# Substitutions in a minibinder against a YopX family protein

A phenylalanine in a loop near the target's N-terminus sits among the nonpolar side chains that meet the binder's first helix. The target is a YopX family protein from Helicobacter sp. CPD2-1, possibly a single domain of it, and the binder has 63 residues. Every structure here is computed, and every gain, loss or neutral effect is an estimate rather than a measurement.

Target: MKLKDFDFRIWDNGQKYAGEVVKKYIGLQGFSDDVEVELWSGFHDSKGVKIYEGDIVQDSQGNTLVVSDSVIAIIKKIDVEVIGNIHENAELRGQNE

Starting binder: MSKRDRILAIILLKFARFEARQKDPGDTDERTIREIFKDLFRENPDEFPGLDPDEVFDILMAQ

Here is the predicted structure of the unmutated complex.
Amino acid sequence: MKLKDFDFRIWDNGQKYAGEVVKKYIGLQGFSDDVEVELWSGFHDSKGVKIYEGDIVQDSQGNTLVVSDSVIAIIKKIDVEVIGNIHENAELRGQNE
Amino acid sequence: MSKRDRILAIILLKFARFEARQKDPGDTDERTIREIFKDLFRENPDEFPGLDPDEVFDILMAQ
């Protein structure tokens, strides 16, 4: 798979950058050493919103989970809705233990 | 390697981890995370000129 076809986002100093913007400017922008890369999971939520790493999703029972590679098998089996992310909505963080 | 190289290589590593985690039951010929990473690295030759995929993988995993 070509790098230009990867769907991802980054966070740098609390600011979100779309993967397309990053692909054009990487090497030209002063991103910090602490950038966080968040890959698209390959799935959409119940409303058609793309689910990324670091998103906070909620099931029909009100339970919340933070999206990561370790929970992707669960998310693909149930209906969820993206309700926020760990960068903007730390108070919504679920318990995915 | 440059910050550009590191960020792009991290993207490939994360995809390799996602692929490894999404295995179907009954798949008997599965690549390791390293093997998936190296395949992706080699599919993007213009992005990493002069870099060795095993060396880059080892650098990322040591962090």

Substitutions are always in the binder. Each mutant is built on and compared with the current lead, initially the starting design.

## Mutant 1

In a word, the prediction for lysine 3 to glutamine with arginine 4 to glutamate is better. In helix 1, Gln3 gives up a salt bridge to target Asp33 and moves its hydrogen bond from the backbone of target Phe31 to that of Ser32. Position 4 shifts from target Ile26 to Leu28, while binder Ile7 picks up target Leu28 and Phe31. This repacking may help, though neither substitution is isolated. The mutant becomes the current lead.

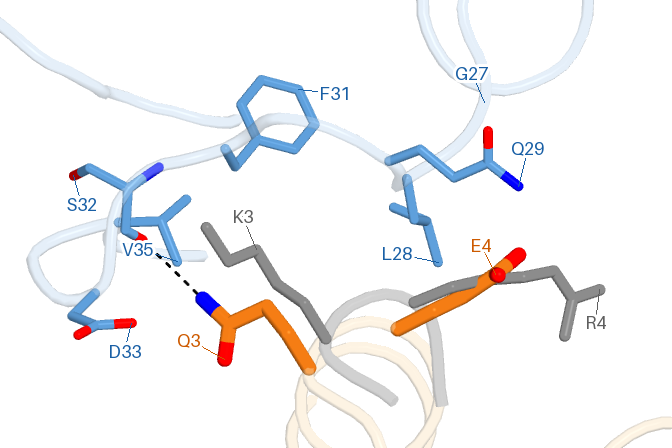
Lysine 3 to glutamine and arginine 4 to glutamate near target Leu28, Phe31, Ser32 and Asp33, with old side chains gray, new ones orange and target residues blue. These views use one predicted model apiece and draw its polar contacts as dashes; only those that persist from model to model count as bonds in the text.

## Mutant 2

After isoleucine 11 to valine, phenylalanine 18 to methionine and aspartate 46 to glutamate, the binder is predicted to bind tighter. Val11 keeps target Phe6 and Phe8 and trades Val37 for Leu3. Met18 keeps target Leu39 and Glu53, exchanging Ser41 and Asp69 for nonpolar Ile72. In the loop, the longer Glu46 forms a new salt bridge with target Lys2. Any could contribute, and all three carry forward.

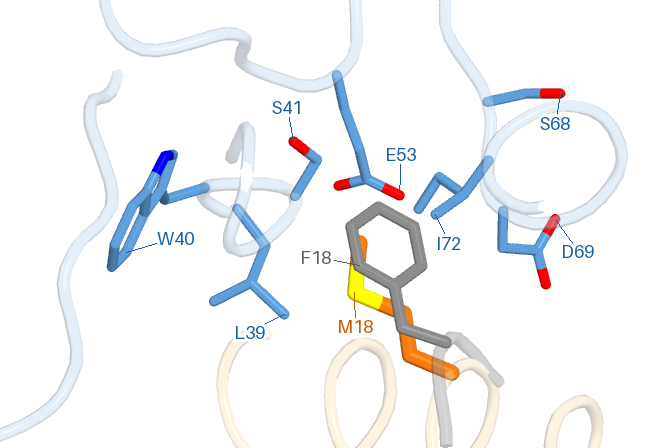
Phenylalanine 18 to methionine near target Leu39, Glu53 and Ile72.

## Mutant 3

Note on valine 11 to tyrosine, arginine 21 to serine and glutamate 46 to glutamine: predicted affinity falls sharply. The complex cannot be modelled reliably, so the new contacts are unknown. Tyrosine may be too bulky for valine's place against target Leu3, Phe6 and Phe8. The other substitutions remove charges that paired with target Asp69 and Lys2.

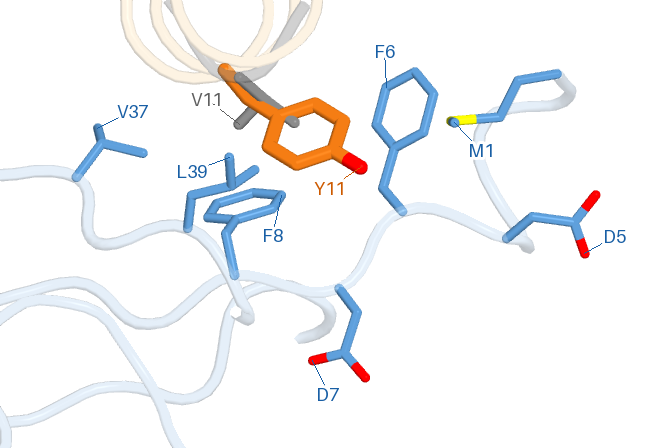
Valine 11 to tyrosine near target Phe6, Phe8 and Val37.

## Mutant 4

Binding-wise, the variant with leucine 12 to phenylalanine and phenylalanine 15 to histidine is predicted to be essentially unchanged. Phe12 covers target Leu3 and Phe6 as leucine does. His15 retains target Phe6 but loses Met1 and Leu39. Both positions seem to tolerate these rings, at least together. The current lead stays.

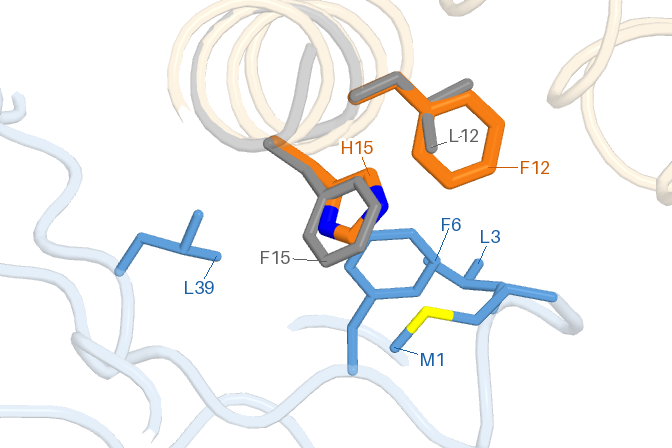
Leucine 12 to phenylalanine and phenylalanine 15 to histidine near target Met1, Leu3, Phe6 and Leu39.

## Mutant 5

Here is the picture for lysine 14 to glutamate: it is expected to bind worse. Lys14 packs against target Val37 and Leu39, donates a hydrogen bond to the Val37 backbone and forms a salt bridge with Glu53. Glutamate keeps only Leu39 and places a negative charge beside Glu53. Lost bonds and repulsion probably both cost affinity.

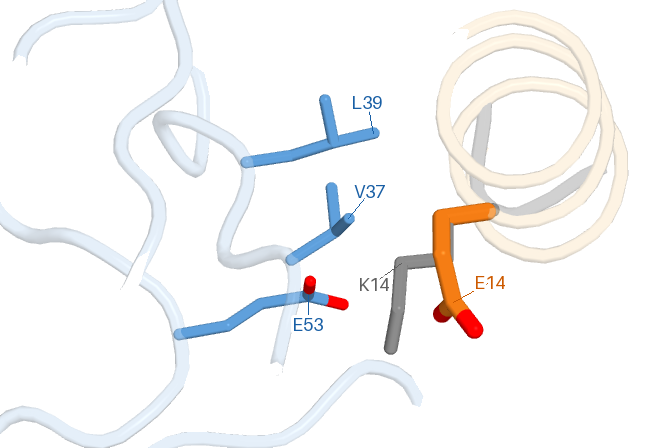
Lysine 14 to glutamate near target Val37, Leu39 and Glu53.

## Mutant 6

Under glutamate 4 to tyrosine and proline 45 to alanine, computed affinity holds roughly steady. Tyr4 lies against target Lys23 and Ile26, just as glutamate does, so the ring finds no new partner. Loop residue Pro45 only grazes target Lys2, leaving alanine little to lose. Neither is kept.

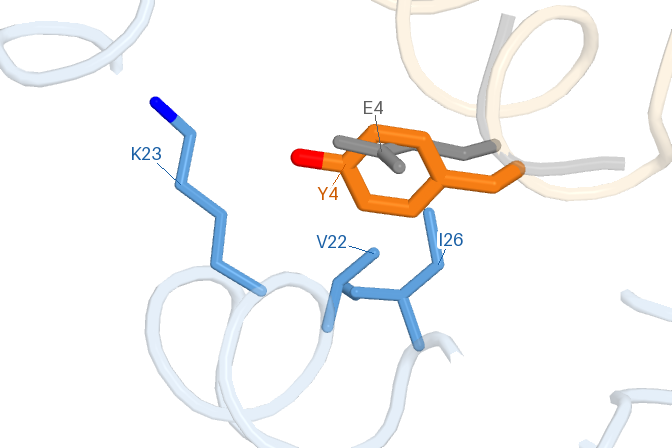
Glutamate 4 to tyrosine near target Lys23 and Ile26.

## Mutant 7

Taken together, leucine 12 to valine, arginine 21 to histidine and phenylalanine 48 to tyrosine are predicted to be worse. Both Val12 and loop residue Tyr48 lose target Leu3, as does binder Val11. His21 touches target Asp69 and Ser70 without arginine's salt bridge. Uncovering Leu3 is a plausible cause, but the effects cannot be separated.

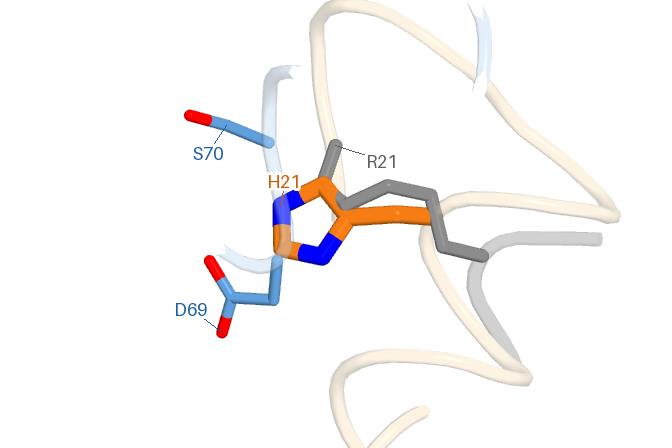
Arginine 21 to histidine near target Asp69 and Ser70.

## Mutant 8

After leucine 40 to serine, glutamate 43 to threonine and glutamate 46 to tryptophan, the modelled binder holds more loosely. In helix 2, Glu43 hydrogen-bonds to the backbone of target Met1 and, through its own backbone, to Lys2. Thr43 merely rests against Met1. Trp46 forfeits the Lys2 salt bridge, and Ser40 loses marginal contacts. The hold on the target's N-terminus appears to suffer.

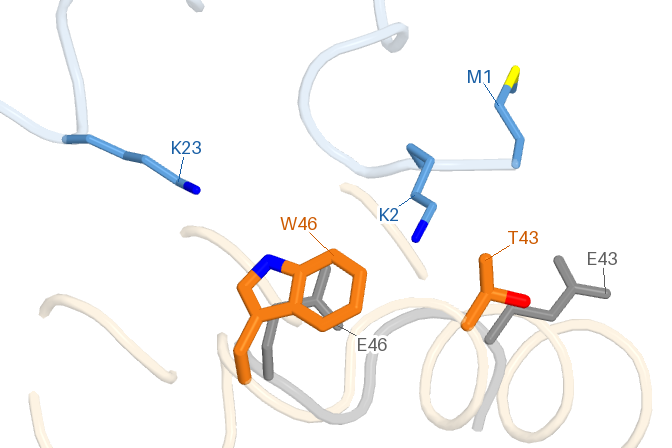
Glutamate 43 to threonine and glutamate 46 to tryptophan near target Met1 and Lys2.

## Mutant 9

Note on glutamate 4 to lysine: predicted affinity stays about where it is. Packing against target Lys23 and Ile26 gives way to a hydrogen bond with the Lys23 backbone. Tolerance of a charge reversal suggests a permissive position. The current lead keeps Glu4.

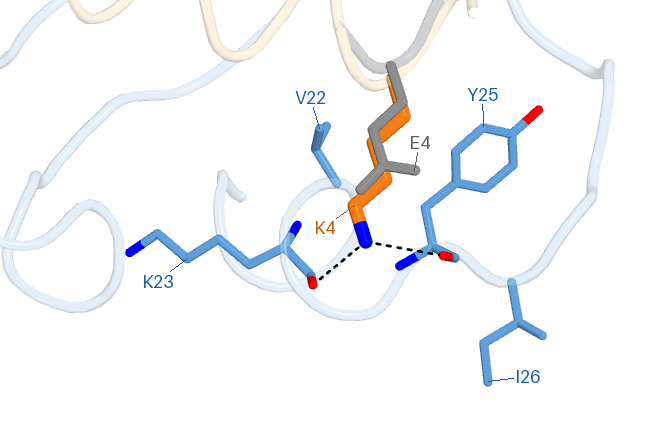
Glutamate 4 to lysine near target Lys23 and Ile26.

## Mutant 10

For binding, the variant with phenylalanine 15 to methionine, arginine 17 to histidine and methionine 18 to glutamine is computed to be impaired. Met15 preserves contact with target Met1, Phe6 and Leu39, and position 17 stays marginal. Gln18 only brushes the target where methionine nestles against Leu39, Glu53 and Ile72. A polar amide may suit this patch poorly, although binder Lys14 also loses its hydrogen bond.

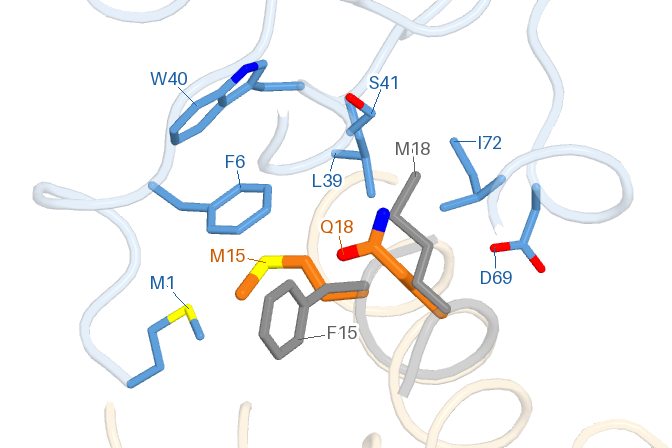
Phenylalanine 15 to methionine and methionine 18 to glutamine near target Phe6, Leu39 and Ile72.

## Mutant 11

As for glutamine 3 to lysine, phenylalanine 15 to tyrosine and glutamate 47 to tyrosine, the mutant is expected to bind worse. Lys3 regains target Asp33 but drops the hydrogen bonds to the Phe31 and Ser32 backbone. Tyr15 loses target Leu39, and Tyr47 loses a salt bridge to target Lys23. One restored charge pair apparently cannot offset these losses.

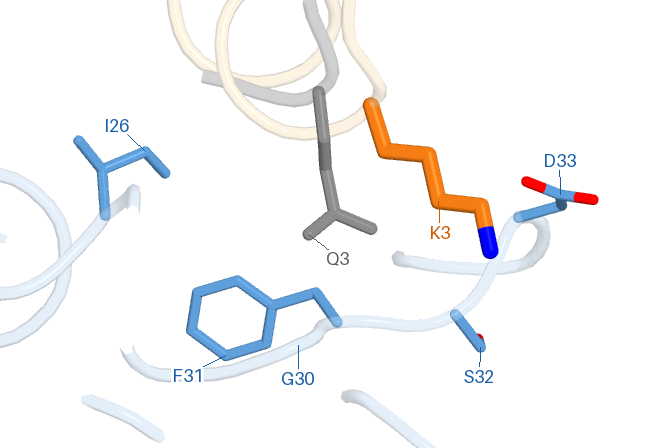
Glutamine 3 to lysine near target Phe31, Ser32 and Asp33.

## Mutant 12

Under glutamine 3 to lysine and phenylalanine 15 to isoleucine, predicted affinity drops steeply. Lys3 makes the same trade as before, and Ile15 loses target Met1. Binder Val11 also leaves target Phe6, and Lys14 loses its hydrogen bond. A β-branched side chain at 15 may unsettle the helix's fit, though this pair does not isolate it.

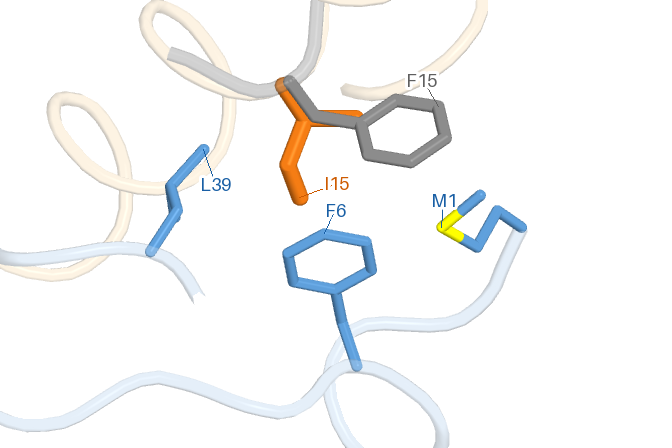
Phenylalanine 15 to isoleucine near target Met1, Phe6 and Leu39.

## Mutant 13

In a word, the prediction for aspartate 29 to serine is neutral. Neither side chain at this loop position has a lasting contact with the target, which probably explains the indifference. Asp29 stays.

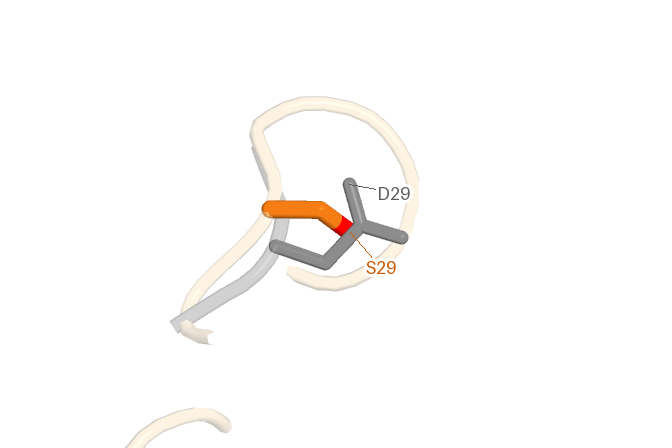
Aspartate 29 to serine, with no target residue near enough to draw.

## Mutant 14

After leucine 12 to isoleucine, lysine 14 to threonine and proline 45 to methionine, the binder is predicted to bind far more loosely. Ile12 loses target Phe6, and Met45 finds no partner. Thr14 keeps target Leu39 but loses the Val37 hydrogen bond and Glu53 salt bridge. This agrees with mutant 5 on the value of Lys14, though the other substitutions may share the cost.

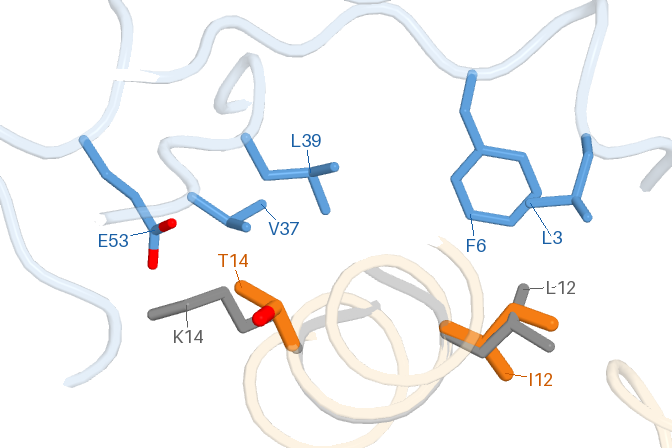
Leucine 12 to isoleucine and lysine 14 to threonine near target Phe6, Val37, Leu39 and Glu53.

## Mutant 15

Note on valine 11 to serine, phenylalanine 15 to tryptophan and glutamate 47 to proline: computed affinity weakens greatly. Ser11 keeps only target Phe8, losing Leu3 and Phe6, while Trp15 reaches no new partner. Pro47 loses the target Lys23 salt bridge and most of its Leu3 contact. A small polar residue amid nonpolar ones is one likely liability.

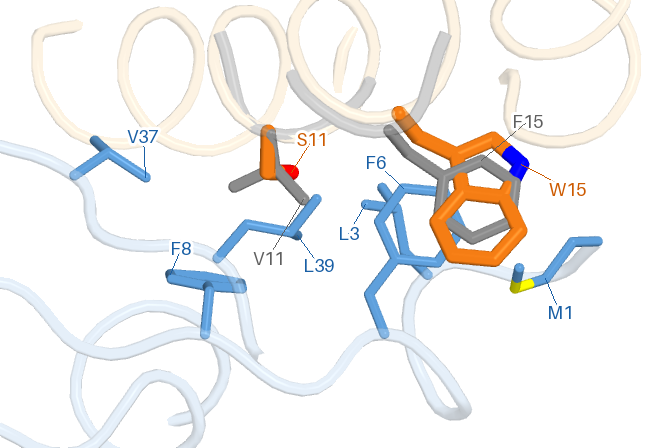
Valine 11 to serine and phenylalanine 15 to tryptophan near target Leu3, Phe6, Phe8 and Leu39.

## Mutant 16

Binding-wise, the glutamine 22 to leucine variant is predicted to be improved. Gln22 has no stable target contact, whereas leucine settles against target Phe43 and Ile72. Binder Arg21 shifts onto Ile72 and gives up its salt bridge to target Asp69. The added hydrophobic contact appears to outweigh that loss. This becomes the current lead.

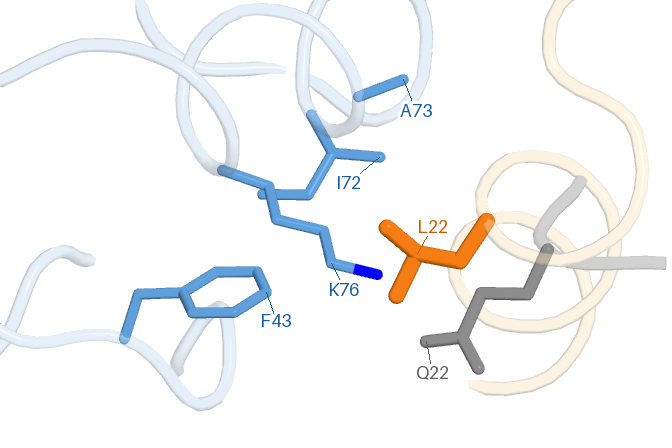
Glutamine 22 to leucine near target Phe43 and Ile72.

## Mutant 17

Here is the picture for isoleucine 7 to glutamate with phenylalanine 48 to leucine: the mutant is expected to bind far worse. No trustworthy binding arrangement emerges. Ile7 sits among target Val22, Phe31 and Val35, where burying a carboxylate would probably be costly. Replacing Phe48, which touches target Leu3, may also matter.

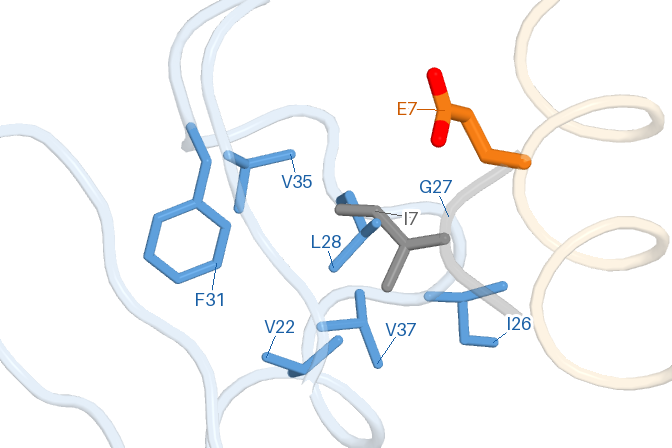
Isoleucine 7 to glutamate near target Val22, Phe31 and Val35.

## Mutant 18

Under glutamine 3 to proline and leucine 8 to isoleucine, predicted affinity goes down. Proline cannot donate glutamine's hydrogen bond to the target Phe31 backbone. Ile8 keeps target Leu3 and adds Ile26, but binder Glu4 loses target Lys23 and Ile7 loses target Val22. The start of helix 1 seems less well seated.

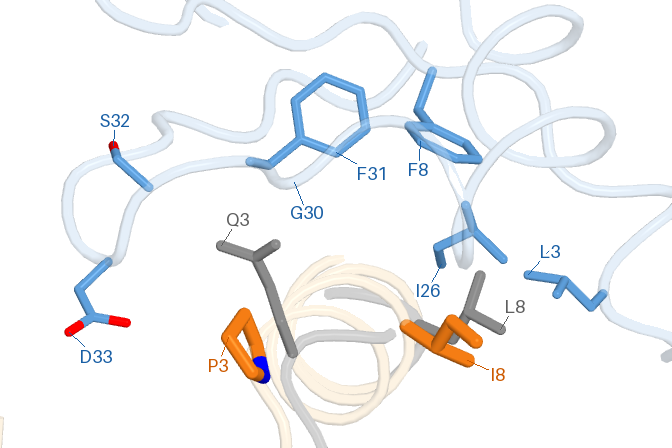
Glutamine 3 to proline and leucine 8 to isoleucine near target Leu3, Ile26 and Phe31.

## Mutant 19

Summed up, isoleucine 10 to threonine with phenylalanine 15 to histidine is predicted to be better. Thr10 still touches target Val37, while His15 keeps target Phe6 and Leu39 and loses Met1. The contacts do not explain the gain, and neither substitution is tested alone. Both carry forward.

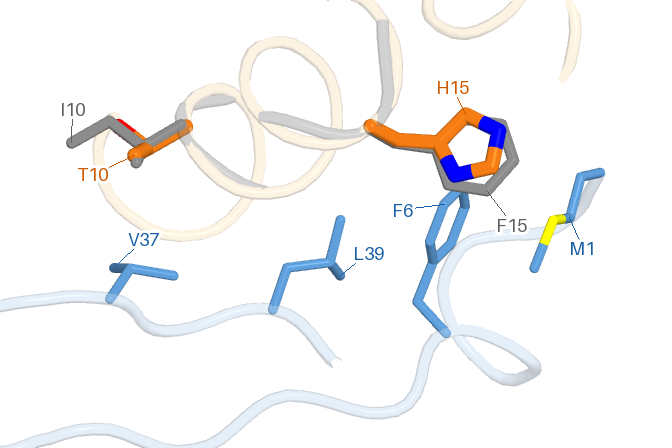
Isoleucine 10 to threonine and phenylalanine 15 to histidine near target Phe6, Val37 and Leu39.

## What the target wants

Mutant 19 is the best design overall, with a confidently modelled interface and predicted binding far better than the start. It accumulates the substitutions of mutants 1, 2, 16 and 19.

Final binder: MSQEDRILATVLLKHARMEARLKDPGDTDERTIREIFKDLFRENPEEFPGLDPDEVFDILMAQ

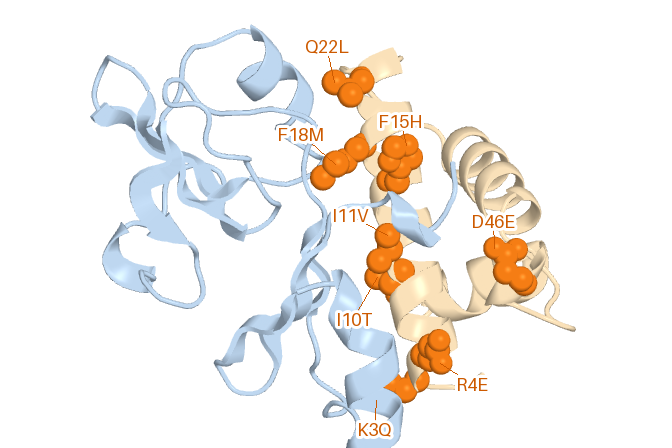
The final complex, with the target pale blue, the binder pale orange and side chains that differ from the start as orange spheres.

The predictions favor a nonpolar face along helix 1: Ile7 against target Val22, Phe31 and Val35, a compact Val11 against Leu3, Phe6 and Phe8, and Leu12 against Leu3 and Phe6. Further along, they favor phenylalanine or histidine at 15, methionine at 18 against target Leu39, and leucine at 22 against target Phe43 and Ile72. Only Leu22 is an improvement isolated by a single substitution.

Among polar residues, Lys14 has the clearest support, joining the target's Val37 backbone and Glu53. The predictions also favor Gln3 at the target Phe31 and Ser32 backbone, Glu43 at the target's N-terminus, and Glu46 and Glu47 opposite target Lys2 and Lys23. Binder positions 4 and 29 appear tolerant.

The predictions argue against a negative charge at 14. More tentatively, since these come in combinations, they disfavor charge at 7, bulky or polar residues at 11, β-branching at 12 or 15, glutamine at 18, and lysine or proline at 3.